Engineer: The target is a DUF2007 domain-containing protein from an unclassified Ammoniphilus: MLQRLWQKWDWDSSRLWCIIYIDSNTFRRDRVGEILRDAGVLVKSSEEHLFVTQEQYDQALVVLKHHGY

The starting antibody Fv, numbered sequentially along each chain, is: VH: QVQLVQSGAEVKKPGESLKISCKGSGYSFNLKNVGWVRQKPGKGLEWVGIIFLETNTKRYSPSFQGLVTFSADKSSSTAYLQWSSLQASDTAIYYCARFNLMPPFKGLDVWGQGTTVTVSS VL: QSVLTQPPSASGTPGQRVTISCSGGSSKLGGFFMNWYQQLPATAPKLLIYNNNQRPSGVSDRFSGSKSGTSASLAISGLQSVDEADYFCAALDVDDVFVLFGGGTKLTVL

Structure prediction before any mutation:
Amino acid sequence: MLQRLWQKWDWDSSRLWCIIYIDSNTFRRDRVGEILRDAGVLVKSSEEHLFVTQEQYDQALVVLKHHGY
Amino acid sequence: QVQLVQSGAEVKKPGESLKISCKGSGYSFNLKNVGWVRQKPGKGLEWVGIIFLETNTKRYSPSFQGLVTFSADKSSSTAYLQWSSLQASDTAIYYCARFNLMPPFKGLDVWGQGTTVTVSS
Amino acid sequence: QSVLTQPPSASGTPGQRVTISCSGGSSKLGGFFMNWYQQLPATAPKLLIYNNNQRPSGVSDRFSGSKSGTSASLAISGLQSVDEADYFCAALDVDDVFVLFGGGTKLTVL
Repeated sequence: MLQRLWQKWDWDSSRLWCIIYIDSNTFRRDRVGEILRDAGVLVKSSEEHLFVTQEQYDQALVVLKHHGY
Repeated sequence: QVQLVQSGAEVKKPGESLKISCKGSGYSFNLKNVGWVRQKPGKGLEWVGIIFLETNTKRYSPSFQGLVTFSADKSSSTAYLQWSSLQASDTAIYYCARFNLMPPFKGLDVWGQGTTVTVSS
Repeated sequence: QSVLTQPPSASGTPGQRVTISCSGGSSKLGGFFMNWYQQLPATAPKLLIYNNNQRPSGVSDRFSGSKSGTSASLAISGLQSVDEADYFCAALDVDDVFVLFGGGTKLTVL
């Protein structure tokens, strides 16, 4: 139900997604995802990759740099 | 001794604009993410949305999209909620709260005292 | 329509243990966490329980939380008159960053 309500308001299902981070270690990958989300960057995770939208890619790089990545 | 201090109560007429503030003080670390919550008289809590100060990213609850605008001034640790045209149905208490998204994921962990907004003819 | 459902009221006498339920519909993957908030009369909400069962510093161990599937429960042991308040469950989606509040439960201490 929560996902249904959220998906009803997803404004752009055709967004272009770019790889921002690759790590086979789940802990390190999750930490990077947490940092990005806490900064307001939309993040998806698949396999060993984290993806951000093309729209936020440069912003995501700046965020990661500020946090030592 | 972390505090969020909100601006004072407002009495407005329909159609008027309004901007209310939420300022972080006594903070051991920077104010980063500010969530907004509405509580109509005698009712429960409603999620309005969030502003991320680091990126100036704004995410509104669907019910509030287009009805309010978030903004912030990072240098003063202040977040703002504003209406371009108030309606009587906007009468409520508006809380700001810090949204903590880092482990251990406390969420809305520090709350302002609330700003009462009354909109009546 | 699926929302977080709480009983509108609950009551107990001093010293009793009281539980307040919070039921959702289907929950989704992606970081669904349950928080509980206490709202004393004419005050702002206060974080009482986070991440299903964790207490922030300064919250009495008389308060405990649990979650099973899409249902959550707040328990208050050793009930005191100062516990008279409204209690809200809240589901947090950390991936998409939104909050869904339950309707609230008014706790009366008899």

Analyst: All structures and effects here come from prediction and may not reflect real binding.

Engineer: Say we make light-chain Val97Ile. Gain, loss, or no real change?

Analyst: No real change is predicted. Valine has no steady contact, and the larger isoleucine only grazes target Arg37. The starting design remains our template.

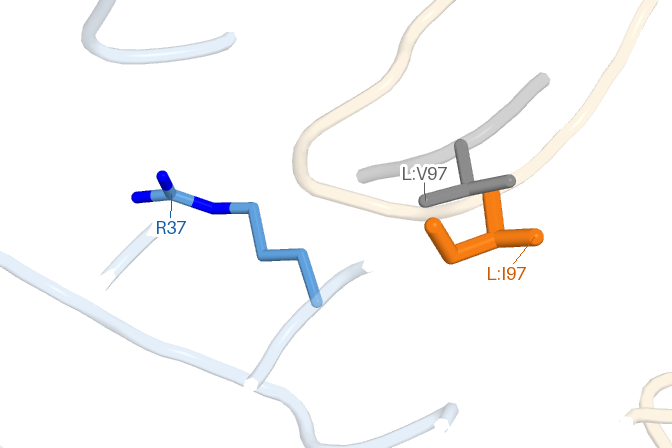
Light-chain Val97Ile near Arg37, with the old side chain gray, the new one orange and target residues blue. Here and below, any dashes link polar atoms that lie close in one sampled model; the discussion ignores those that don't recur across predictions.

Engineer: Does heavy-chain Met102Arg retain, exceed, or fall short of the template's binding?

Analyst: It exceeds it in the prediction and becomes the template. In CDR-H3, methionine packs against target Glu34 and Asp38. Arginine keeps the Glu34 packing and adds a salt bridge to it, so a positive charge appears to suit this acidic patch.

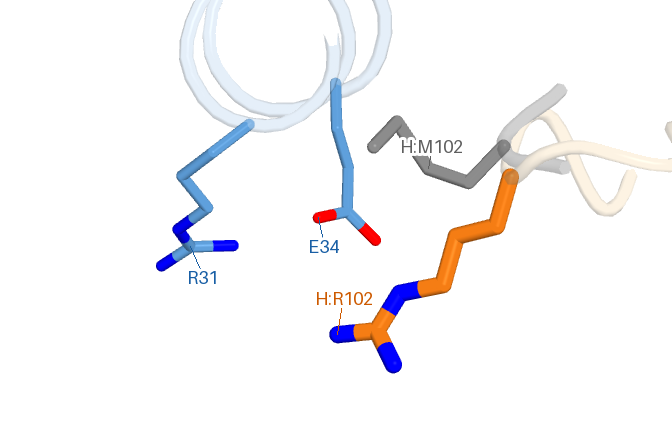
Heavy-chain Met102Arg by target Arg31 and Glu34, with the old binder overlaid on the new pose.

Engineer: Before I order heavy-chain Phe52Met with Arg102Leu, do they hurt binding?

Analyst: Yes, predicted binding suffers badly, and no reliable pose emerges. The mutant gives up both the ring against target Ala39 and Gly40 and the Glu34 salt bridge; either loss could matter.

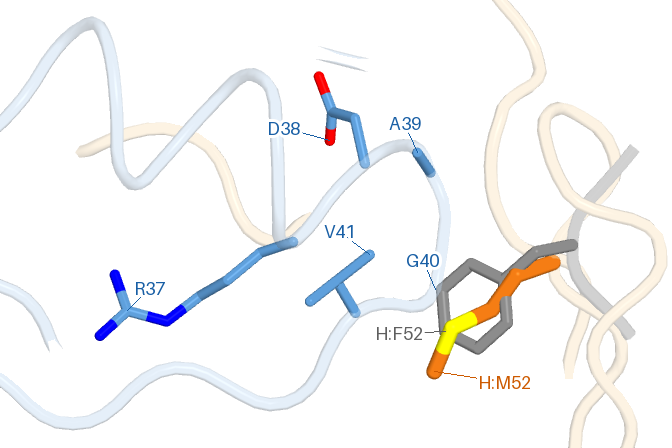
Heavy-chain Phe52Met near target Ala39 and Gly40, overlaid on the template's pose.

Engineer: Do heavy-chain Thr57Ile and light-chain Asp96Glu strengthen the hold?

Analyst: Yes, modelled binding strengthens, and both join the template. Heavy-chain position 57 trades a hydrogen bond to target Gln59 for packing on Gly40 and Gln59. Light-chain position 96 trades a salt bridge with target Arg15 for packing on Trp11. Added packing may explain the gain, but neither mutation is isolated.

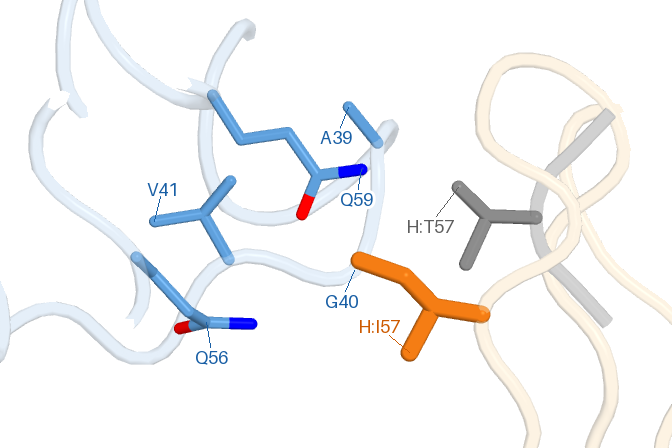
Heavy-chain Thr57Ile near target Gly40 and Gln59.

Engineer: Suppose we add light-chain Ser26Lys and Leu29Phe. Gain, loss, or neither?

Analyst: Neither, by prediction, so the template stays. Neither original CDR-L1 residue has a steady contact. The pose shifts, but lysine merely brushes target Trp6 and phenylalanine finds no partner.

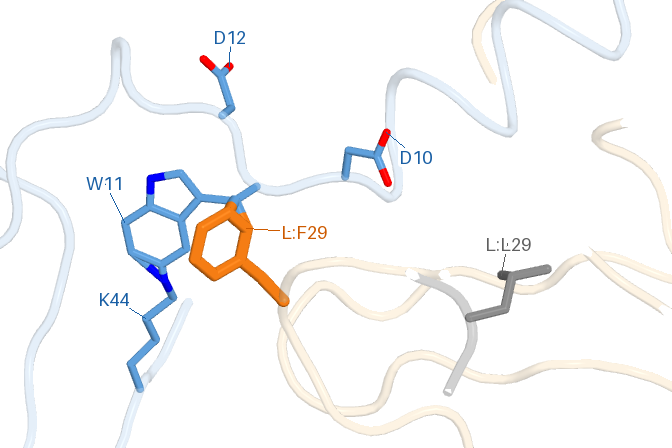
Light-chain Leu29Phe near target Asp10 and Trp11, with the old binder overlaid on the new pose.

Engineer: How does light-chain Asp95Glu compare with the template?

Analyst: It is expected to retain binding, and the template stands. Aspartate's salt bridge with target Arg37 gives way to faint contact with Leu42, Val43 and Lys44. New salt bridges may compensate: light-chain Lys28 to target Asp10, and light-chain Glu96 to target Arg15.

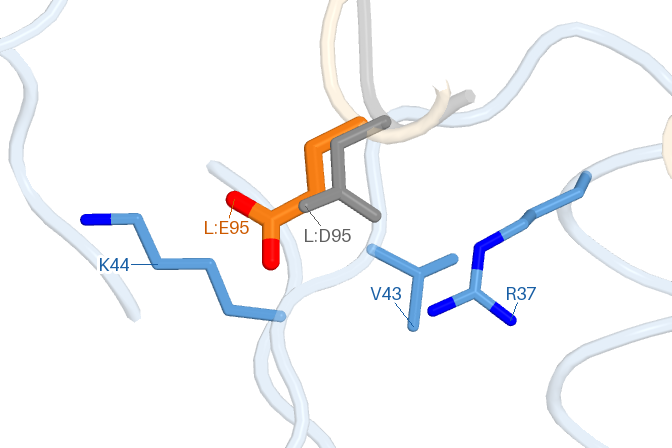
Light-chain Asp95Glu near target Arg37, Val43 and Lys44.

Engineer: Would heavy-chain Glu54Ile hurt binding?

Analyst: Yes, severely in the model. This CDR-H2 glutamate hydrogen-bonds to target His67, whereas isoleucine makes no steady contact. Despite new contacts with target Asp38 elsewhere, the site seems to need a polar partner.

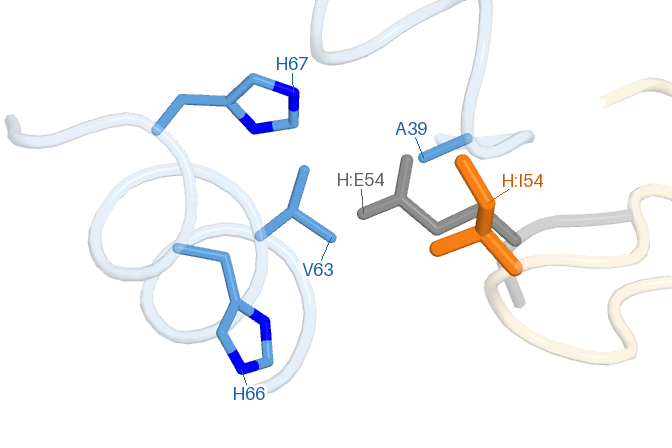
Heavy-chain Glu54Ile near target Val63 and His67.

Engineer: Do heavy-chain Ile57Pro and Pro103Asn tighten the grip?

Analyst: No, predicted binding gets much weaker, with no dependable pose. Isoleucine's packing on target Gly40 and Gln59 and proline's on Glu34 are both at stake. Adding one proline and removing another may also reshape both loops.

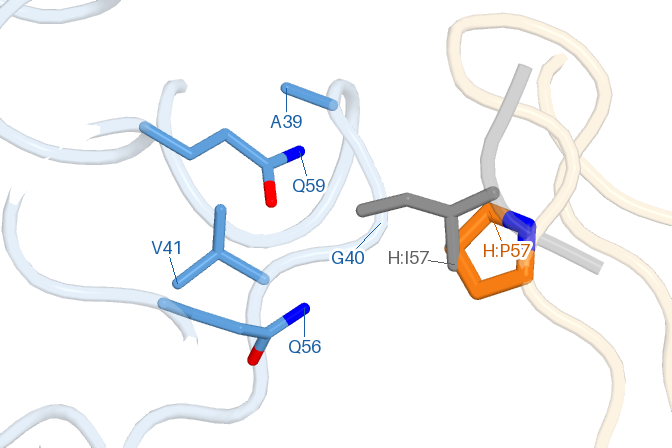
Heavy-chain Ile57Pro near target Gly40 and Gln59.

Engineer: Say we combine heavy-chain Phe52Gln and light-chain Phe32Tyr. Gain, loss, or no change?

Analyst: A large predicted loss. The binder docks differently, with glutamine packing on target Trp11 and hydrogen-bonding to its backbone, instead of covering Ala39 and Gly40. Light-chain position 32 has no steady contact either way, so I suspect the lost heavy-chain ring, without proof.

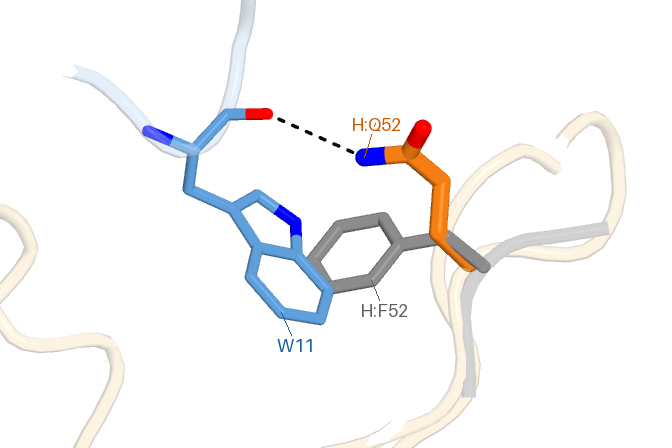
Heavy-chain Phe52Gln beside target Trp11, with the old binder overlaid on the new pose.

Engineer: Does heavy-chain Thr55Asn with light-chain Glu96Asp match, exceed, or trail the template?

Analyst: It trails far behind in the prediction, without a trustworthy pose. Threonine hydrogen-bonds to the target's Ala39 backbone and packs on Ala39 and Gln59, while glutamate packs on Trp11. Earlier templates tolerate light-chain Asp96, which tentatively points to the lost threonine.

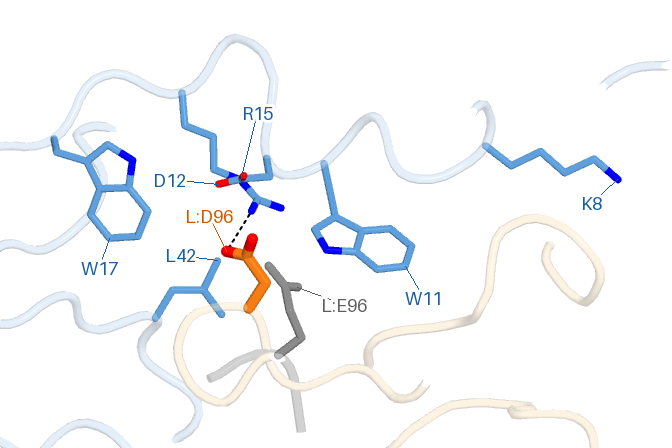
Light-chain Glu96Asp near target Trp11 and Arg15.

Engineer: Before I order heavy-chain Pro103Ile with light-chain Asp95Glu, is there a binding penalty?

Analyst: No, they are predicted to help, and both enter the template. The pose shifts: heavy-chain position 103 moves its packing from target Glu34 to Asp30, and light-chain position 95 leaves its Arg37 salt bridge to pack on target Lys44. Heavy-chain Phe105 now packs on Arg37, and light-chain Glu96 pairs with target Arg15. Asp95Glu alone is neutral, suggesting the isoleucine or the combination matters.

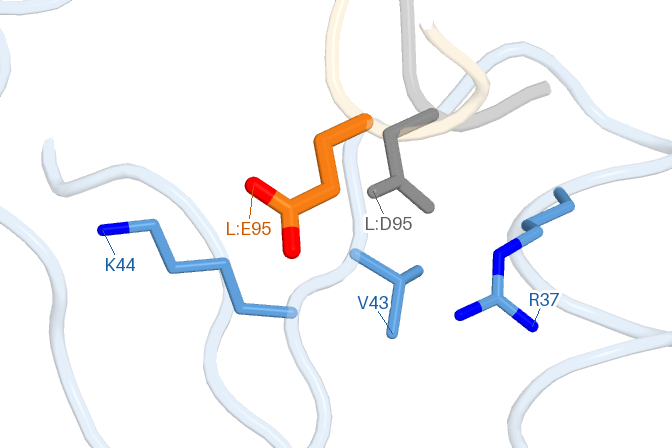
Light-chain Asp95Glu near target Arg37 and Lys44.

Engineer: Do heavy-chain Phe105Trp and light-chain Ser27Asp strengthen binding?

Analyst: No, computed binding drops sharply. The pose shifts, and tryptophan loses phenylalanine's packing on target Arg37, perhaps through excess bulk. Aspartate only skims target Met1, where serine has no steady contact.

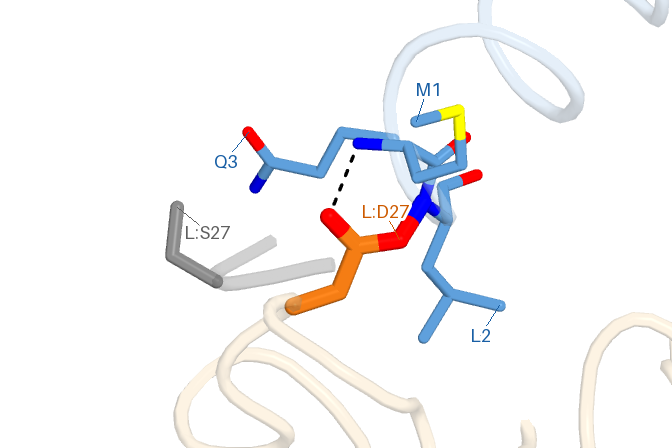
Light-chain Ser27Asp near target Met1, with the old binder overlaid on the new pose.

Engineer: Suppose we introduce light-chain Leu29Met and Glu96Tyr. Gain, loss, or neither?

Analyst: A predicted loss. Leucine's packing on target Trp6 fades to a graze with methionine. Tyrosine hydrogen-bonds to target Asp12 and packs on Leu42, but cannot replace glutamate's charge opposite Arg15. The shifted pose also costs heavy-chain Arg102 a salt bridge with target Asp38.

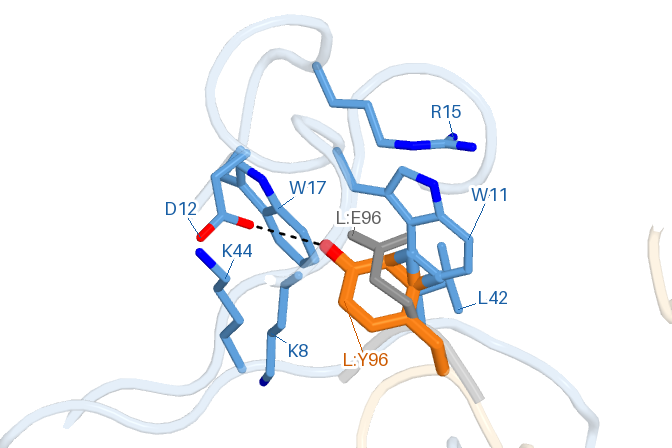
Light-chain Glu96Tyr near target Asp12, Arg15 and Leu42.

Engineer: Where does heavy-chain Phe105Gln with light-chain Glu95Leu stand against the template?

Analyst: It is predicted to fall far short, with no credible pose. It removes the ring on target Arg37 and the acid beside target Lys44, both plausible partners for positive side chains.

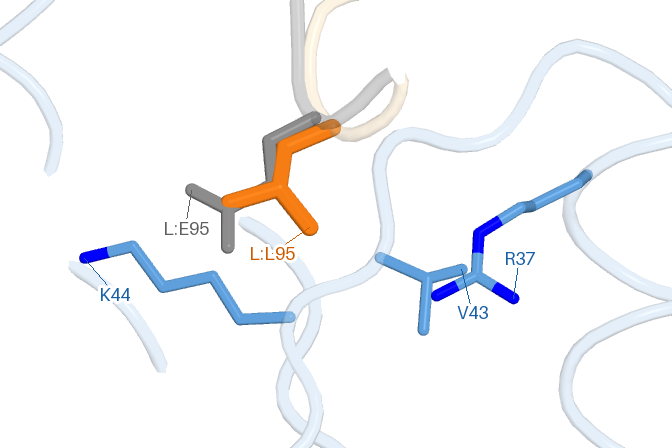
Light-chain Glu95Leu near target Arg37 and Lys44, overlaid on the template's pose.

Engineer: Would heavy-chain Glu54Phe with light-chain Glu95Lys hurt?

Analyst: Yes, modelled binding suffers greatly. In a shifted pose, phenylalanine packs on target Val63 and His66, losing glutamate's Ala39 packing and His67 hydrogen bond. Lysine leaves target Lys44 for Arg37, where like charges may repel. Either change could be responsible.

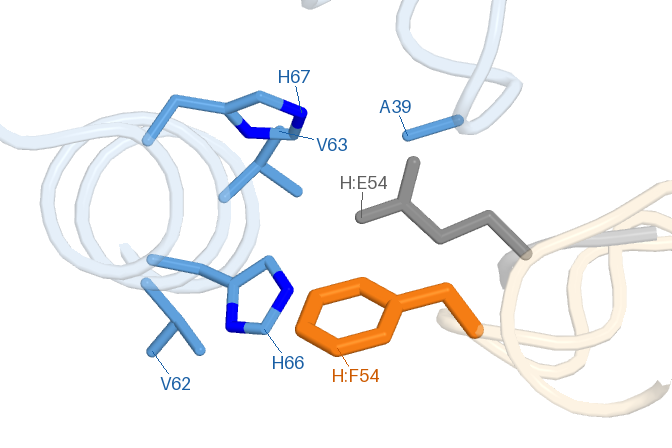
Heavy-chain Glu54Phe near target Val63, His66 and His67.

Engineer: Do light-chain Ser26Asp and Asp93Gly improve the hold?

Analyst: No, binding is expected to weaken. Position 26 swaps a faint touch on target Trp6 for one on Met1, and position 93 has no steady contact either way, so these contacts explain little. The pose shifts, and heavy-chain Arg102 again loses its bridge to target Asp38.

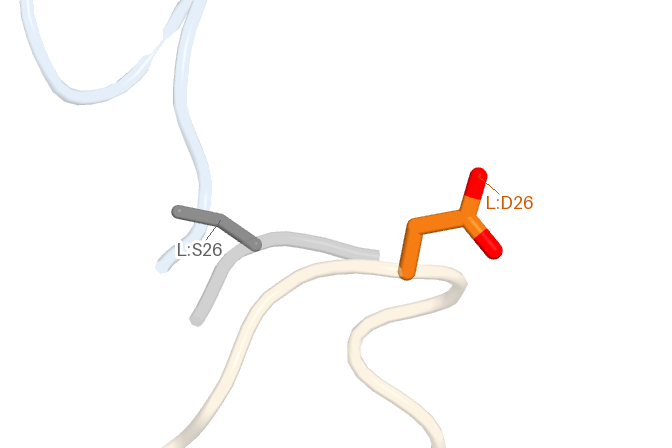
Light-chain Ser26Asp, with the old binder overlaid on the new pose and no target residue close enough to draw.

Engineer: Say we pair heavy-chain Leu53Phe with light-chain Val97Ile. Gain, loss, or no change?

Analyst: A predicted gain, and both are kept. Isoleucine packs on target Leu42, which valine only grazes. Heavy-chain position 53 makes no steady contact before or after, though neighboring Phe52 gains packing on target Asp38. Val97Ile is neutral in the starting design, so the gain may depend on its partner or the intervening changes.

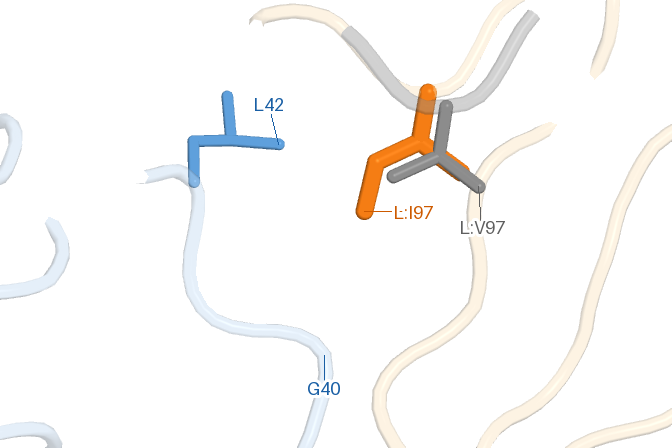
Light-chain Val97Ile near target Gly40 and Leu42.

Engineer: Which design is best overall?

Analyst: That last mutant, predicted to bind far better than the start, with a confidently modelled interface. It carries heavy-chain Leu53Phe, Thr57Ile, Met102Arg and Pro103Ile, plus light-chain Asp95Glu, Asp96Glu and Val97Ile: VH: QVQLVQSGAEVKKPGESLKISCKGSGYSFNLKNVGWVRQKPGKGLEWVGIIFFETNIKRYSPSFQGLVTFSADKSSSTAYLQWSSLQASDTAIYYCARFNLRIPFKGLDVWGQGTTVTVSS VL: QSVLTQPPSASGTPGQRVTISCSGGSSKLGGFFMNWYQQLPATAPKLLIYNNNQRPSGVSDRFSGSKSGTSASLAISGLQSVDEADYFCAALDVEEIFVLFGGGTKLTVL

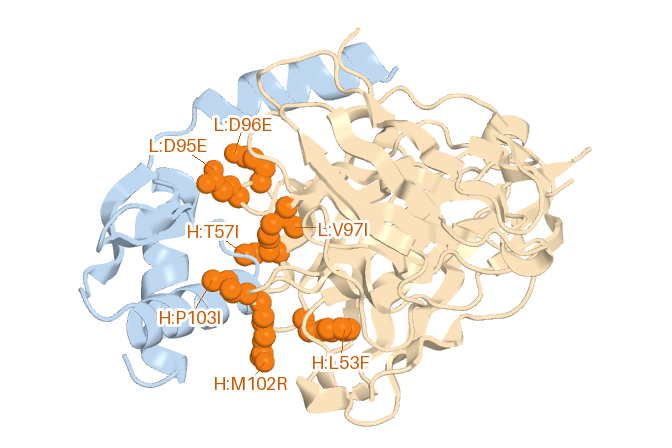
The final complex, with the target pale blue, the binder pale orange and changed side chains as orange spheres.

Engineer: What does this target want from a binder?

Analyst: On the heavy chain, the predictions favor a positive Arg102 against target Glu34 and Asp38, and a polar Glu54 for target His67. They favor aromatic Phe52 over target Asp38 to Gly40, Thr55 bonding to the target's Ala39 backbone, and Phe105 on target Arg37. Hydrophobic Ile57 and Ile103 pack on target Gln59 and Asp30, respectively.

On the light chain, they favor acidic Glu95 and Glu96 by target Lys44 and Arg15, and hydrophobic Ile97 on target Leu42. Lys28 pairs with target Asp10, while Leu29, Asp93 and Phe98 gather around target Trp9.

The clearest thing to avoid is a hydrophobic residue at heavy-chain 54. On evidence from paired mutations only, the predictions also disfavor replacing heavy-chain Phe52, Thr55 or Phe105, putting proline at heavy-chain 57, or removing the charges at heavy-chain 102 and light-chain 95 and 96.